Substitutions in a nanobody against an archaeal ArsR-type domain protein

The target was an HTH arsR-type domain-containing protein from Archaea.

Target sequence: MKHKINISQLKKYDINQKIITALADSESRSILFSIIRKGKTATDLSESLKIPLSSVYKKLSDLEDLALILVEKYMISEKGRRFKTYRSRITKAEIIIKKLEPTLRLYGK

Starting nanobody, numbered sequentially along its chain: EVQLVESGGGLVQAGESLRLSCAASGSIFNYPDLGWYRQPPGKQREGVAAIGLVGFTFYAESVKGRFAISKANAKNTVYLQMNSLRPEDTAVYYCKVSRLKAEYWGQGTQVTVSS

Structure prediction before any mutation:
Amino acid sequence: MKHKINISQLKKYDINQKIITALADSESRSILFSIIRKGKTATDLSESLKIPLSSVYKKLSDLEDLALILVEKYMISEKGRRFKTYRSRITKAEIIIKKLEPTLRLYGK
Amino acid sequence: EVQLVESGGGLVQAGESLRLSCAASGSIFNYPDLGWYRQPPGKQREGVAAIGLVGFTFYAESVKGRFAISKANAKNTVYLQMNSLRPEDTAVYYCKVSRLKAEYWGQGTQVTVSS
Repeated sequence: MKHKINISQLKKYDINQKIITALADSESRSILFSIIRKGKTATDLSESLKIPLSSVYKKLSDLEDLALILVEKYMISEKGRRFKTYRSRITKAEIIIKKLEPTLRLYGK
Repeated sequence: EVQLVESGGGLVQAGESLRLSCAASGSIFNYPDLGWYRQPPGKQREGVAAIGLVGFTFYAESVKGRFAISKANAKNTVYLQMNSLRPEDTAVYYCKVSRLKAEYWGQGTQVTVSS
């Protein structure tokens, strides 16, 4: 990202800041990197990562809004209950802070 | 609020190609999650390809290298190019856009691949 700013760059910068903020959260990182290779439900994540289920849902919502994850499958249980599996869209993130404006690089699969 | 209309489905032979289009009634510029899902007969709806604001894509392993997602912001349209089609690609294909947990879906378009 260059020093020049226009309306498109301002919108991109705002999104980059939100992604950097999300990646600063250890629980969000744990969720993100645990679903790179295999999709998991919110319940799976809560149990395996020892994160309260309500927190898992909130962080999944935030990560989905940033397009860092997606819903992999829309599922229906034997009792008709709807649930989702989630999968990461990235495999690695690099954040470099040298000056006022951090550099963010995201790597896909 | 946005309305989505898919087109381009049909019956094809294995090895052939199809291009699906998803026309949106409003701007999709600010939607972080634009994508294609499919529901094979008797199975759950699954993600096929996605493209977002930051520009990189996601593909299901079963379609990687054969399918390509793209968007034309000026036309409010998302595309799915499907090459080297196989019978297991047979499904109803859905366009999806989502933002702030709101999900918008098209009506679906049938793709049938015969051997």

All structures and effects described here came from computational prediction, and none was confirmed by experiment.

The first step combined Pro32→Leu in the nanobody's CDR1 with Leu100→Phe in CDR3, and the pair was predicted to improve binding. Pro32 had rested against target Asp65, whereas the leucine found no consistent partner. Phe100 kept the backbone hydrogen bond from its position to Asp65 and also reached target Ile5 and Leu10. Elsewhere, binder Arg99 gained a salt bridge to Asp65, Ser98 gained a hydrogen bond to target Glu64, and Asp33 traded an unfavorable closeness to Glu64 for contact with target Ala67. The new hydrophobic contact and better charge pairing may both have helped, but neither substitution could be credited alone. Both entered the parent, the best design so far and the basis for the next step.

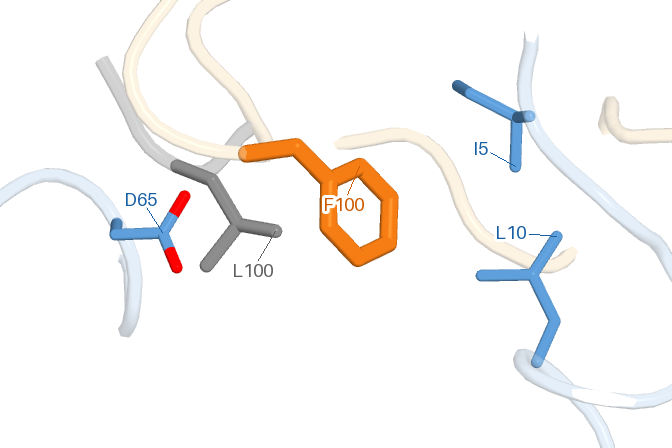
Leu100→Phe near target Ile5, Leu10 and Asp65, with the old side chain in gray, the new one in orange and target residues in blue. Only one of the repeated predictions is pictured each time, with dashes for its possible hydrogen bonds; the text counts only contacts that most of the models share.

Arg99→Trp, in CDR3, was predicted to impair binding severely. The arginine had lain against target Tyr13 and paired with Asp65. Tryptophan offered a broad ring but no positive charge, which probably suited this acidic neighbor poorly. The variant could not be placed reliably on the target, and Arg99 stayed.

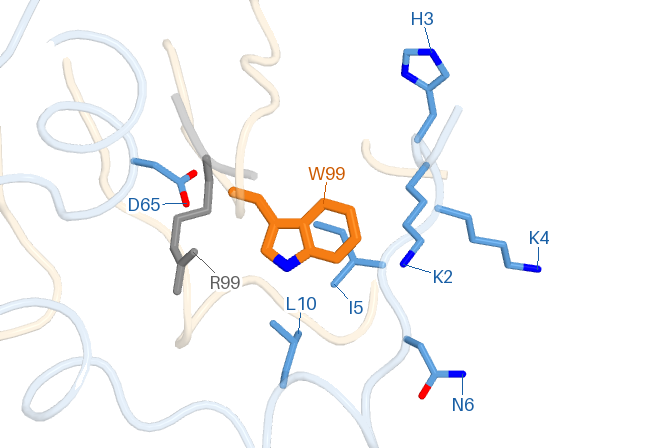
Arg99→Trp overlaid on the parent's pose, near target Ile5, Leu10 and Asp65.

With Phe100→Ile, predicted binding was impaired. Isoleucine preserved the backbone bond to target Asp65 and the contact with Leu10, but it no longer reached Ile5, and the bond from binder Ser98 to target Glu64 disappeared. A shorter, branched side chain apparently covered this hydrophobic patch less well than the ring, so phenylalanine was retained.

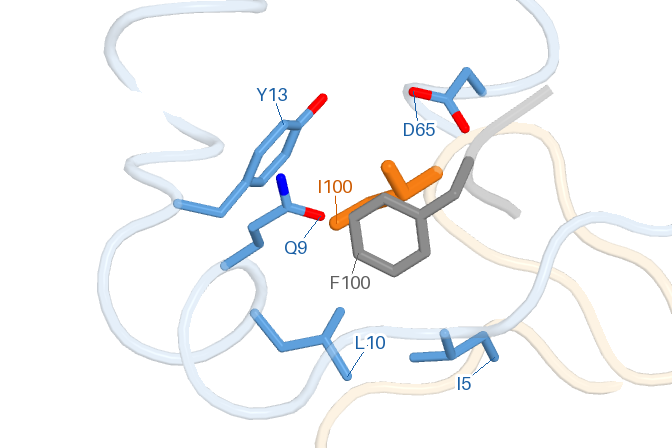
Phe100→Ile beside target Ile5, Leu10 and Asp65.

In CDR2, Phe58→Trp was predicted to improve binding. Both rings lay against target Leu70 and Arg89, so the gain involved no new partner. The larger indole may have covered more of the leucine and offered a better face to the arginine, whose flat, charged end often associates with aromatic rings. Trp58 passed into the parent.

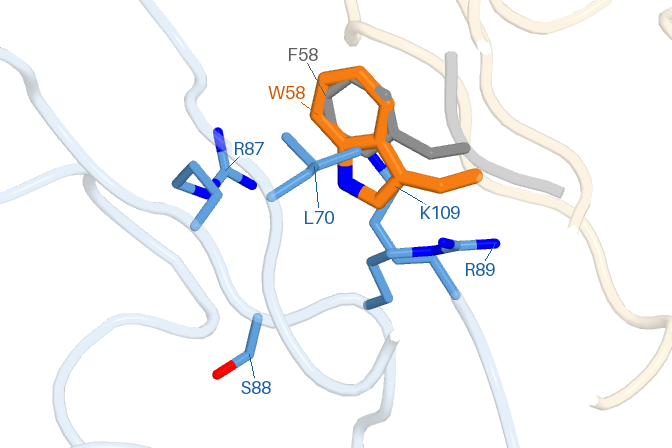
Phe58→Trp beside target Leu70 and Arg89.

Val54→Phe, also in CDR2, left predicted binding about the same. Valine had only grazed target Ile15 and Leu106, while phenylalanine settled against Ile15 and Ile19. The contact was chemically well matched but brought no evident benefit, and the parent kept valine.

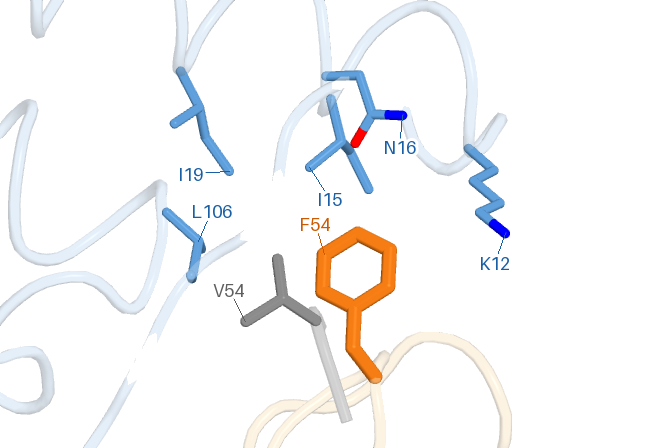
Val54→Phe near target Ile15, Ile19 and Leu106.

The next step paired Arg99→Tyr with Lys101→Asn in CDR3 and was predicted to impair binding greatly. In the model of this parent, Arg99 sat near the like charge of target Lys11. Lys101 formed a salt bridge with target Asp62, hydrogen-bonded to Ser61, and engaged Asp65 through both close contact and a backbone bond. The variant had no dependable bound arrangement. Removing both positive charges beside an acidic helix was a plausible cause, although their shares could not be separated, and the parent was unchanged.

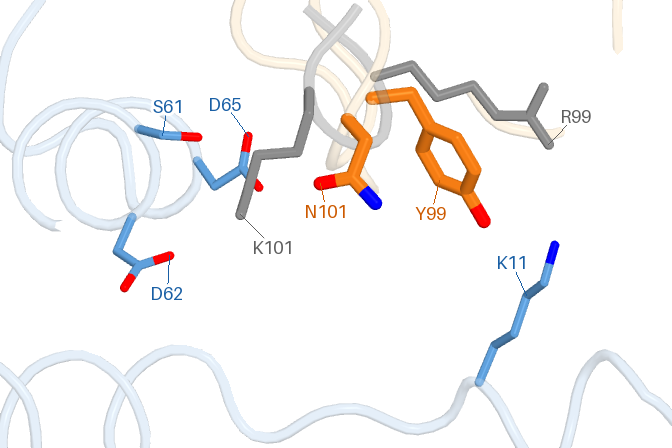
Arg99→Tyr and Lys101→Asn overlaid on the parent's pose, near target Lys11, Ser61, Asp62 and Asp65.

Phe56→Leu, in CDR2, was predicted to improve binding. Phenylalanine had touched target Arg89, Ile90, Leu106 and Gly108 and made a backbone hydrogen bond to Arg89. Leucine gave these up and lay against Tyr107 instead. The contacts did not explain the gain, though a smaller hydrophobic side chain may have fitted more easily beside the target's C-terminal strand. Leu56 was carried forward.

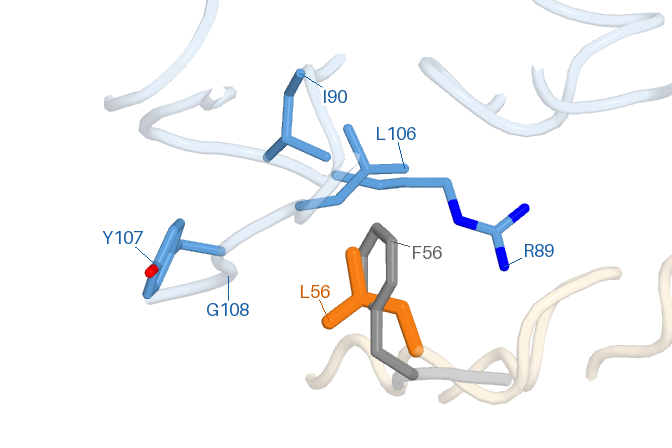
Phe56→Leu among target Arg89, Ile90, Leu106, Tyr107 and Gly108.

Reversing a CDR3 charge with Glu103→Arg made little difference to predicted binding. Glutamate had hydrogen-bonded to target Tyr74 and rested against it, at the price of lying near the acidic Glu64. Arginine left Tyr74 and formed salt bridges with Glu64 and Asp65. Binder Lys101 also paired with Asp65, and Leu32 met target Ile15 and Leu66. Against this, binder Arg99 lost its bridge to Asp65, Tyr31 lost contact with target Lys11, and Lys64 lost its bond to the backbone of target Lys109. Gains and losses seemed to cancel, and Glu103 remained.

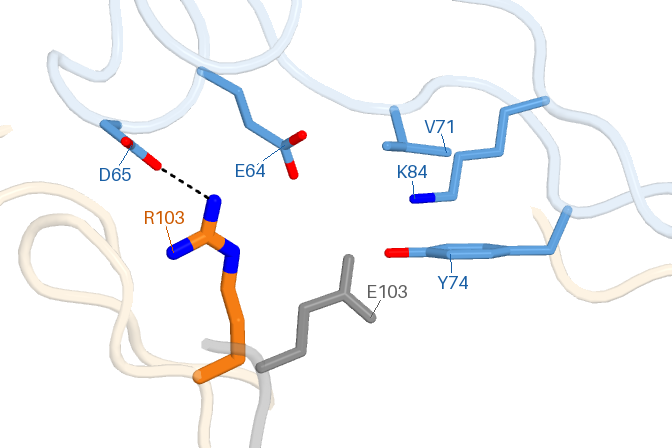
Glu103→Arg near target Glu64, Asp65 and Tyr74.

Predicted binding was likewise essentially unchanged by Gly52→Ala in CDR2. Alanine, like glycine, only brushed target Ala67 and Arg89. The methyl group appeared to be tolerated without adding anything useful, while the contacts of binder Tyr31, Asp33 and Arg99 with target Lys11, Ala67 and Asp65, respectively, lapsed. Glycine was kept.

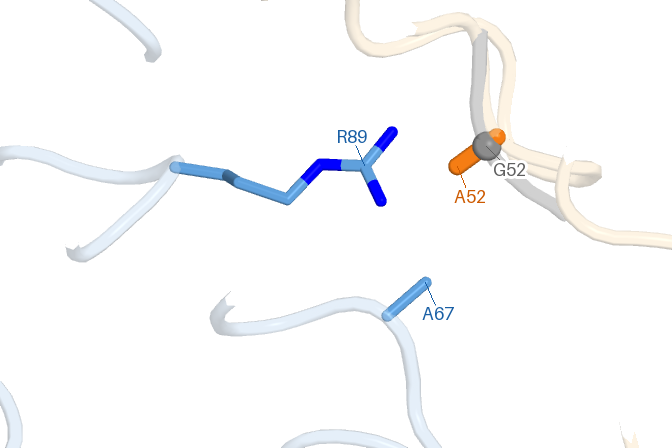
Gly52→Ala beside target Ala67 and Arg89.

Leu56→Asp in CDR2, together with Lys101→Asp in CDR3, was predicted to impair binding sharply, and no trustworthy complex emerged. In the parent's arrangement, one aspartate would have replaced the hydrophobic contact with target Tyr107. The other would have faced target Asp62 and Asp65, turning the lysine's attraction into repulsion. Either could have been responsible, and neither was adopted.

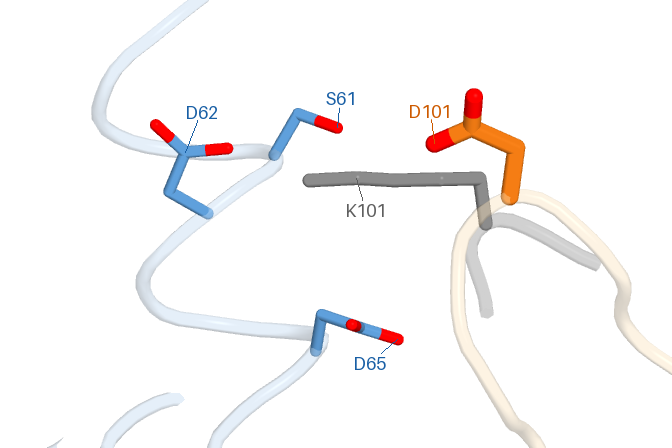
Lys101→Asp overlaid on the parent's pose, near target Ser61, Asp62 and Asp65.

Val54→Phe was then tried in the parent that carried Trp58 and Leu56, and predicted binding hardly moved. Valine's glancing contacts with target Ile15, Asn16 and Leu106 gave way to firmer ones with Ile15, Ile19 and Leu106. The links from binder Lys64 to target Lys109 and from Arg99 to Asp65 were lost, perhaps offsetting the added contact. Valine again stayed.

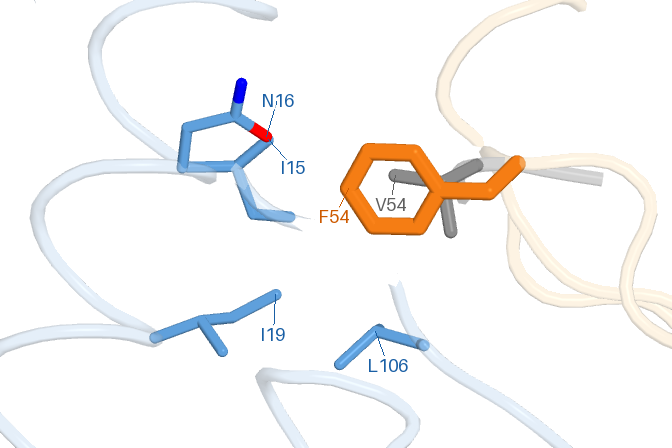
Val54→Phe among target Ile15, Asn16, Ile19 and Leu106.

Tyr104→Thr, at the end of CDR3, had no appreciable effect on predicted binding. Neither side chain held a lasting contact with the target, which probably explained why the ring was dispensable. The parent retained tyrosine.

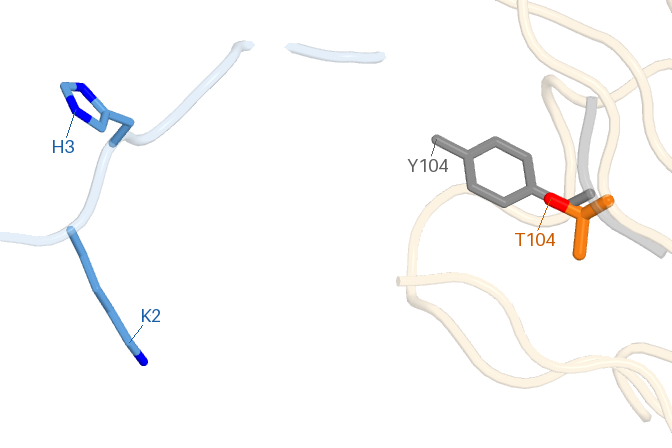
Tyr104→Thr shown with target Lys2 and His3.

Combining Val54→Phe with Glu103→Arg also left predicted binding near that of the parent. Phe54 now lay only against target Leu106. Arg103 again exchanged Tyr74 for salt bridges to target Glu64 and Asp65, with Lys101 gaining its bridge to Asp65 and binder Tyr31, Lys64 and Arg99 losing the same contacts as before. Substitutions that were neutral separately proved neutral together, and the pair was set aside.

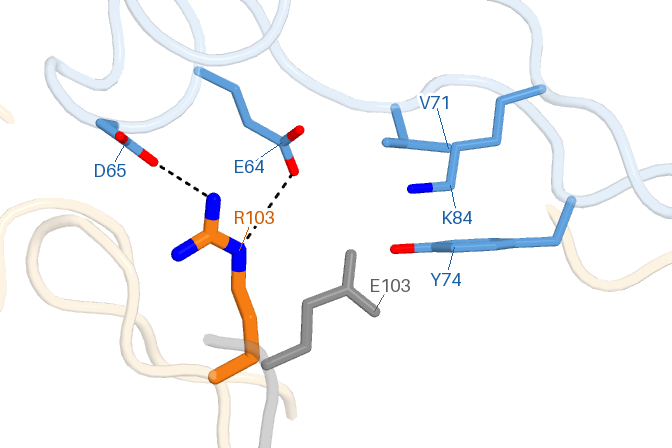
Glu103→Arg, in the variant that also carried Val54→Phe, near target Glu64, Asp65 and Tyr74.

Leu53→Ile, in CDR2, was predicted to leave binding much as it was. Leucine had touched target Ile15 and Ala67, and its isomer kept only Ile15. Binder Arg45 also lost its packing against target Tyr74. The site seemed to accept either hydrophobic shape, and leucine remained.

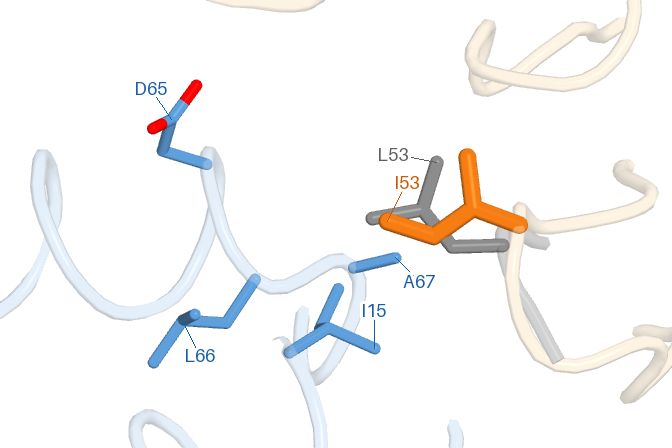
Leu53→Ile near target Ile15 and Ala67.

Gly52→Arg was predicted to impair binding. Where glycine had scarcely met the target, arginine pressed against Ala67 and hydrogen-bonded to the backbone of Leu66 and Ala67, and binder Leu32 gained contact with the same residues. However, binder Tyr31 lost target Lys11, Arg99 lost its bridge to Asp65, and Glu103 no longer rested against Tyr74. The neutral alanine variant had shared the Tyr31 and Arg99 losses, so the likelier cause was a bulky positive side chain in a confined space near target Arg89. The parent kept glycine.

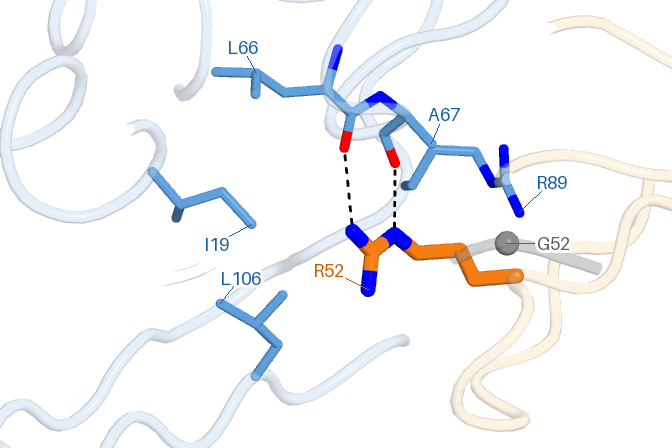
Gly52→Arg near target Leu66, Ala67 and Arg89.

Trp58→Gln in CDR2 with Phe100→Leu in CDR3 was predicted to impair binding heavily, and the variant could not be positioned with confidence. Trp58 had covered target Leu70 and Arg89, a role for which the smaller, polar glutamine was probably ill suited. Phe100 showed only its backbone bond to target Asp65 in this parent, although the earlier isoleucine variant had suggested that its ring mattered. The loss could not be assigned to either substitution, and both rings were kept.

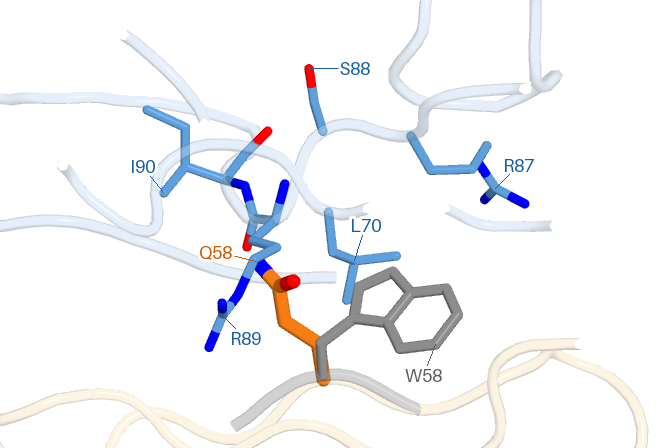
Trp58→Gln overlaid on the parent's pose, near target Leu70, Arg87 and Arg89.

The best design overall was therefore the parent carrying Pro32→Leu, Phe56→Leu, Phe58→Trp and Leu100→Phe. It was predicted to bind far better than the starting nanobody, with a confidently modelled interface.

Final sequence: EVQLVESGGGLVQAGESLRLSCAASGSIFNYLDLGWYRQPPGKQREGVAAIGLVGLTWYAESVKGRFAISKANAKNTVYLQMNSLRPEDTAVYYCKVSRFKAEYWGQGTQVTVSS

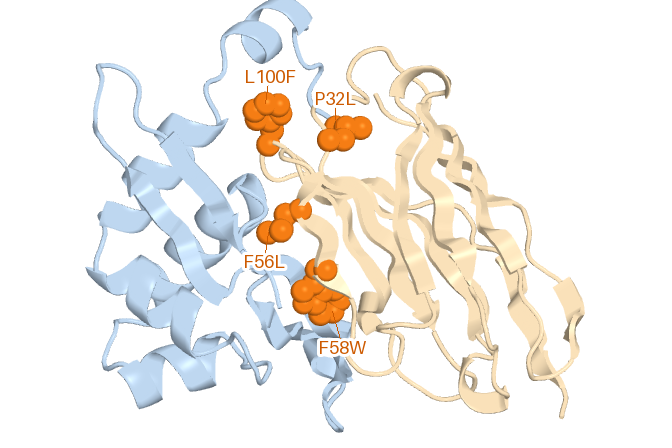
The final complex, with the target in pale blue, the binder in pale orange and the side chains that differ from the start as orange spheres.

The predictions favored a binder that met the target's acidic helix with positive charge: Lys96 against Glu64, Arg99 against Asp65 and Lys101 against Asp62. They preferred phenylalanine to isoleucine at binder position 100, although its contact with target Ile5 and Leu10 did not persist in the final model. In CDR2 they favored a large aromatic at 58 over target Leu70 and Arg89, a medium-sized hydrophobic residue at 56 beside Tyr107, an aliphatic one at 53 against Ile15, and a small one at 52. The framework also carried part of the interface, though it was never varied: binder Arg45 and Gly47 made backbone bonds to target Tyr74 and Glu72, while Tyr37 and Trp105 lay against Tyr74.

The models argued against arginine at binder position 52 and against losing the positive charge at 99. The paired substitutions also cautioned, less directly, against removing or reversing the charge at 101 and against polar replacements at 56 and 58. Extra bulk at 54, charge reversal at 103 and a smaller residue at 104 offered no predicted advantage.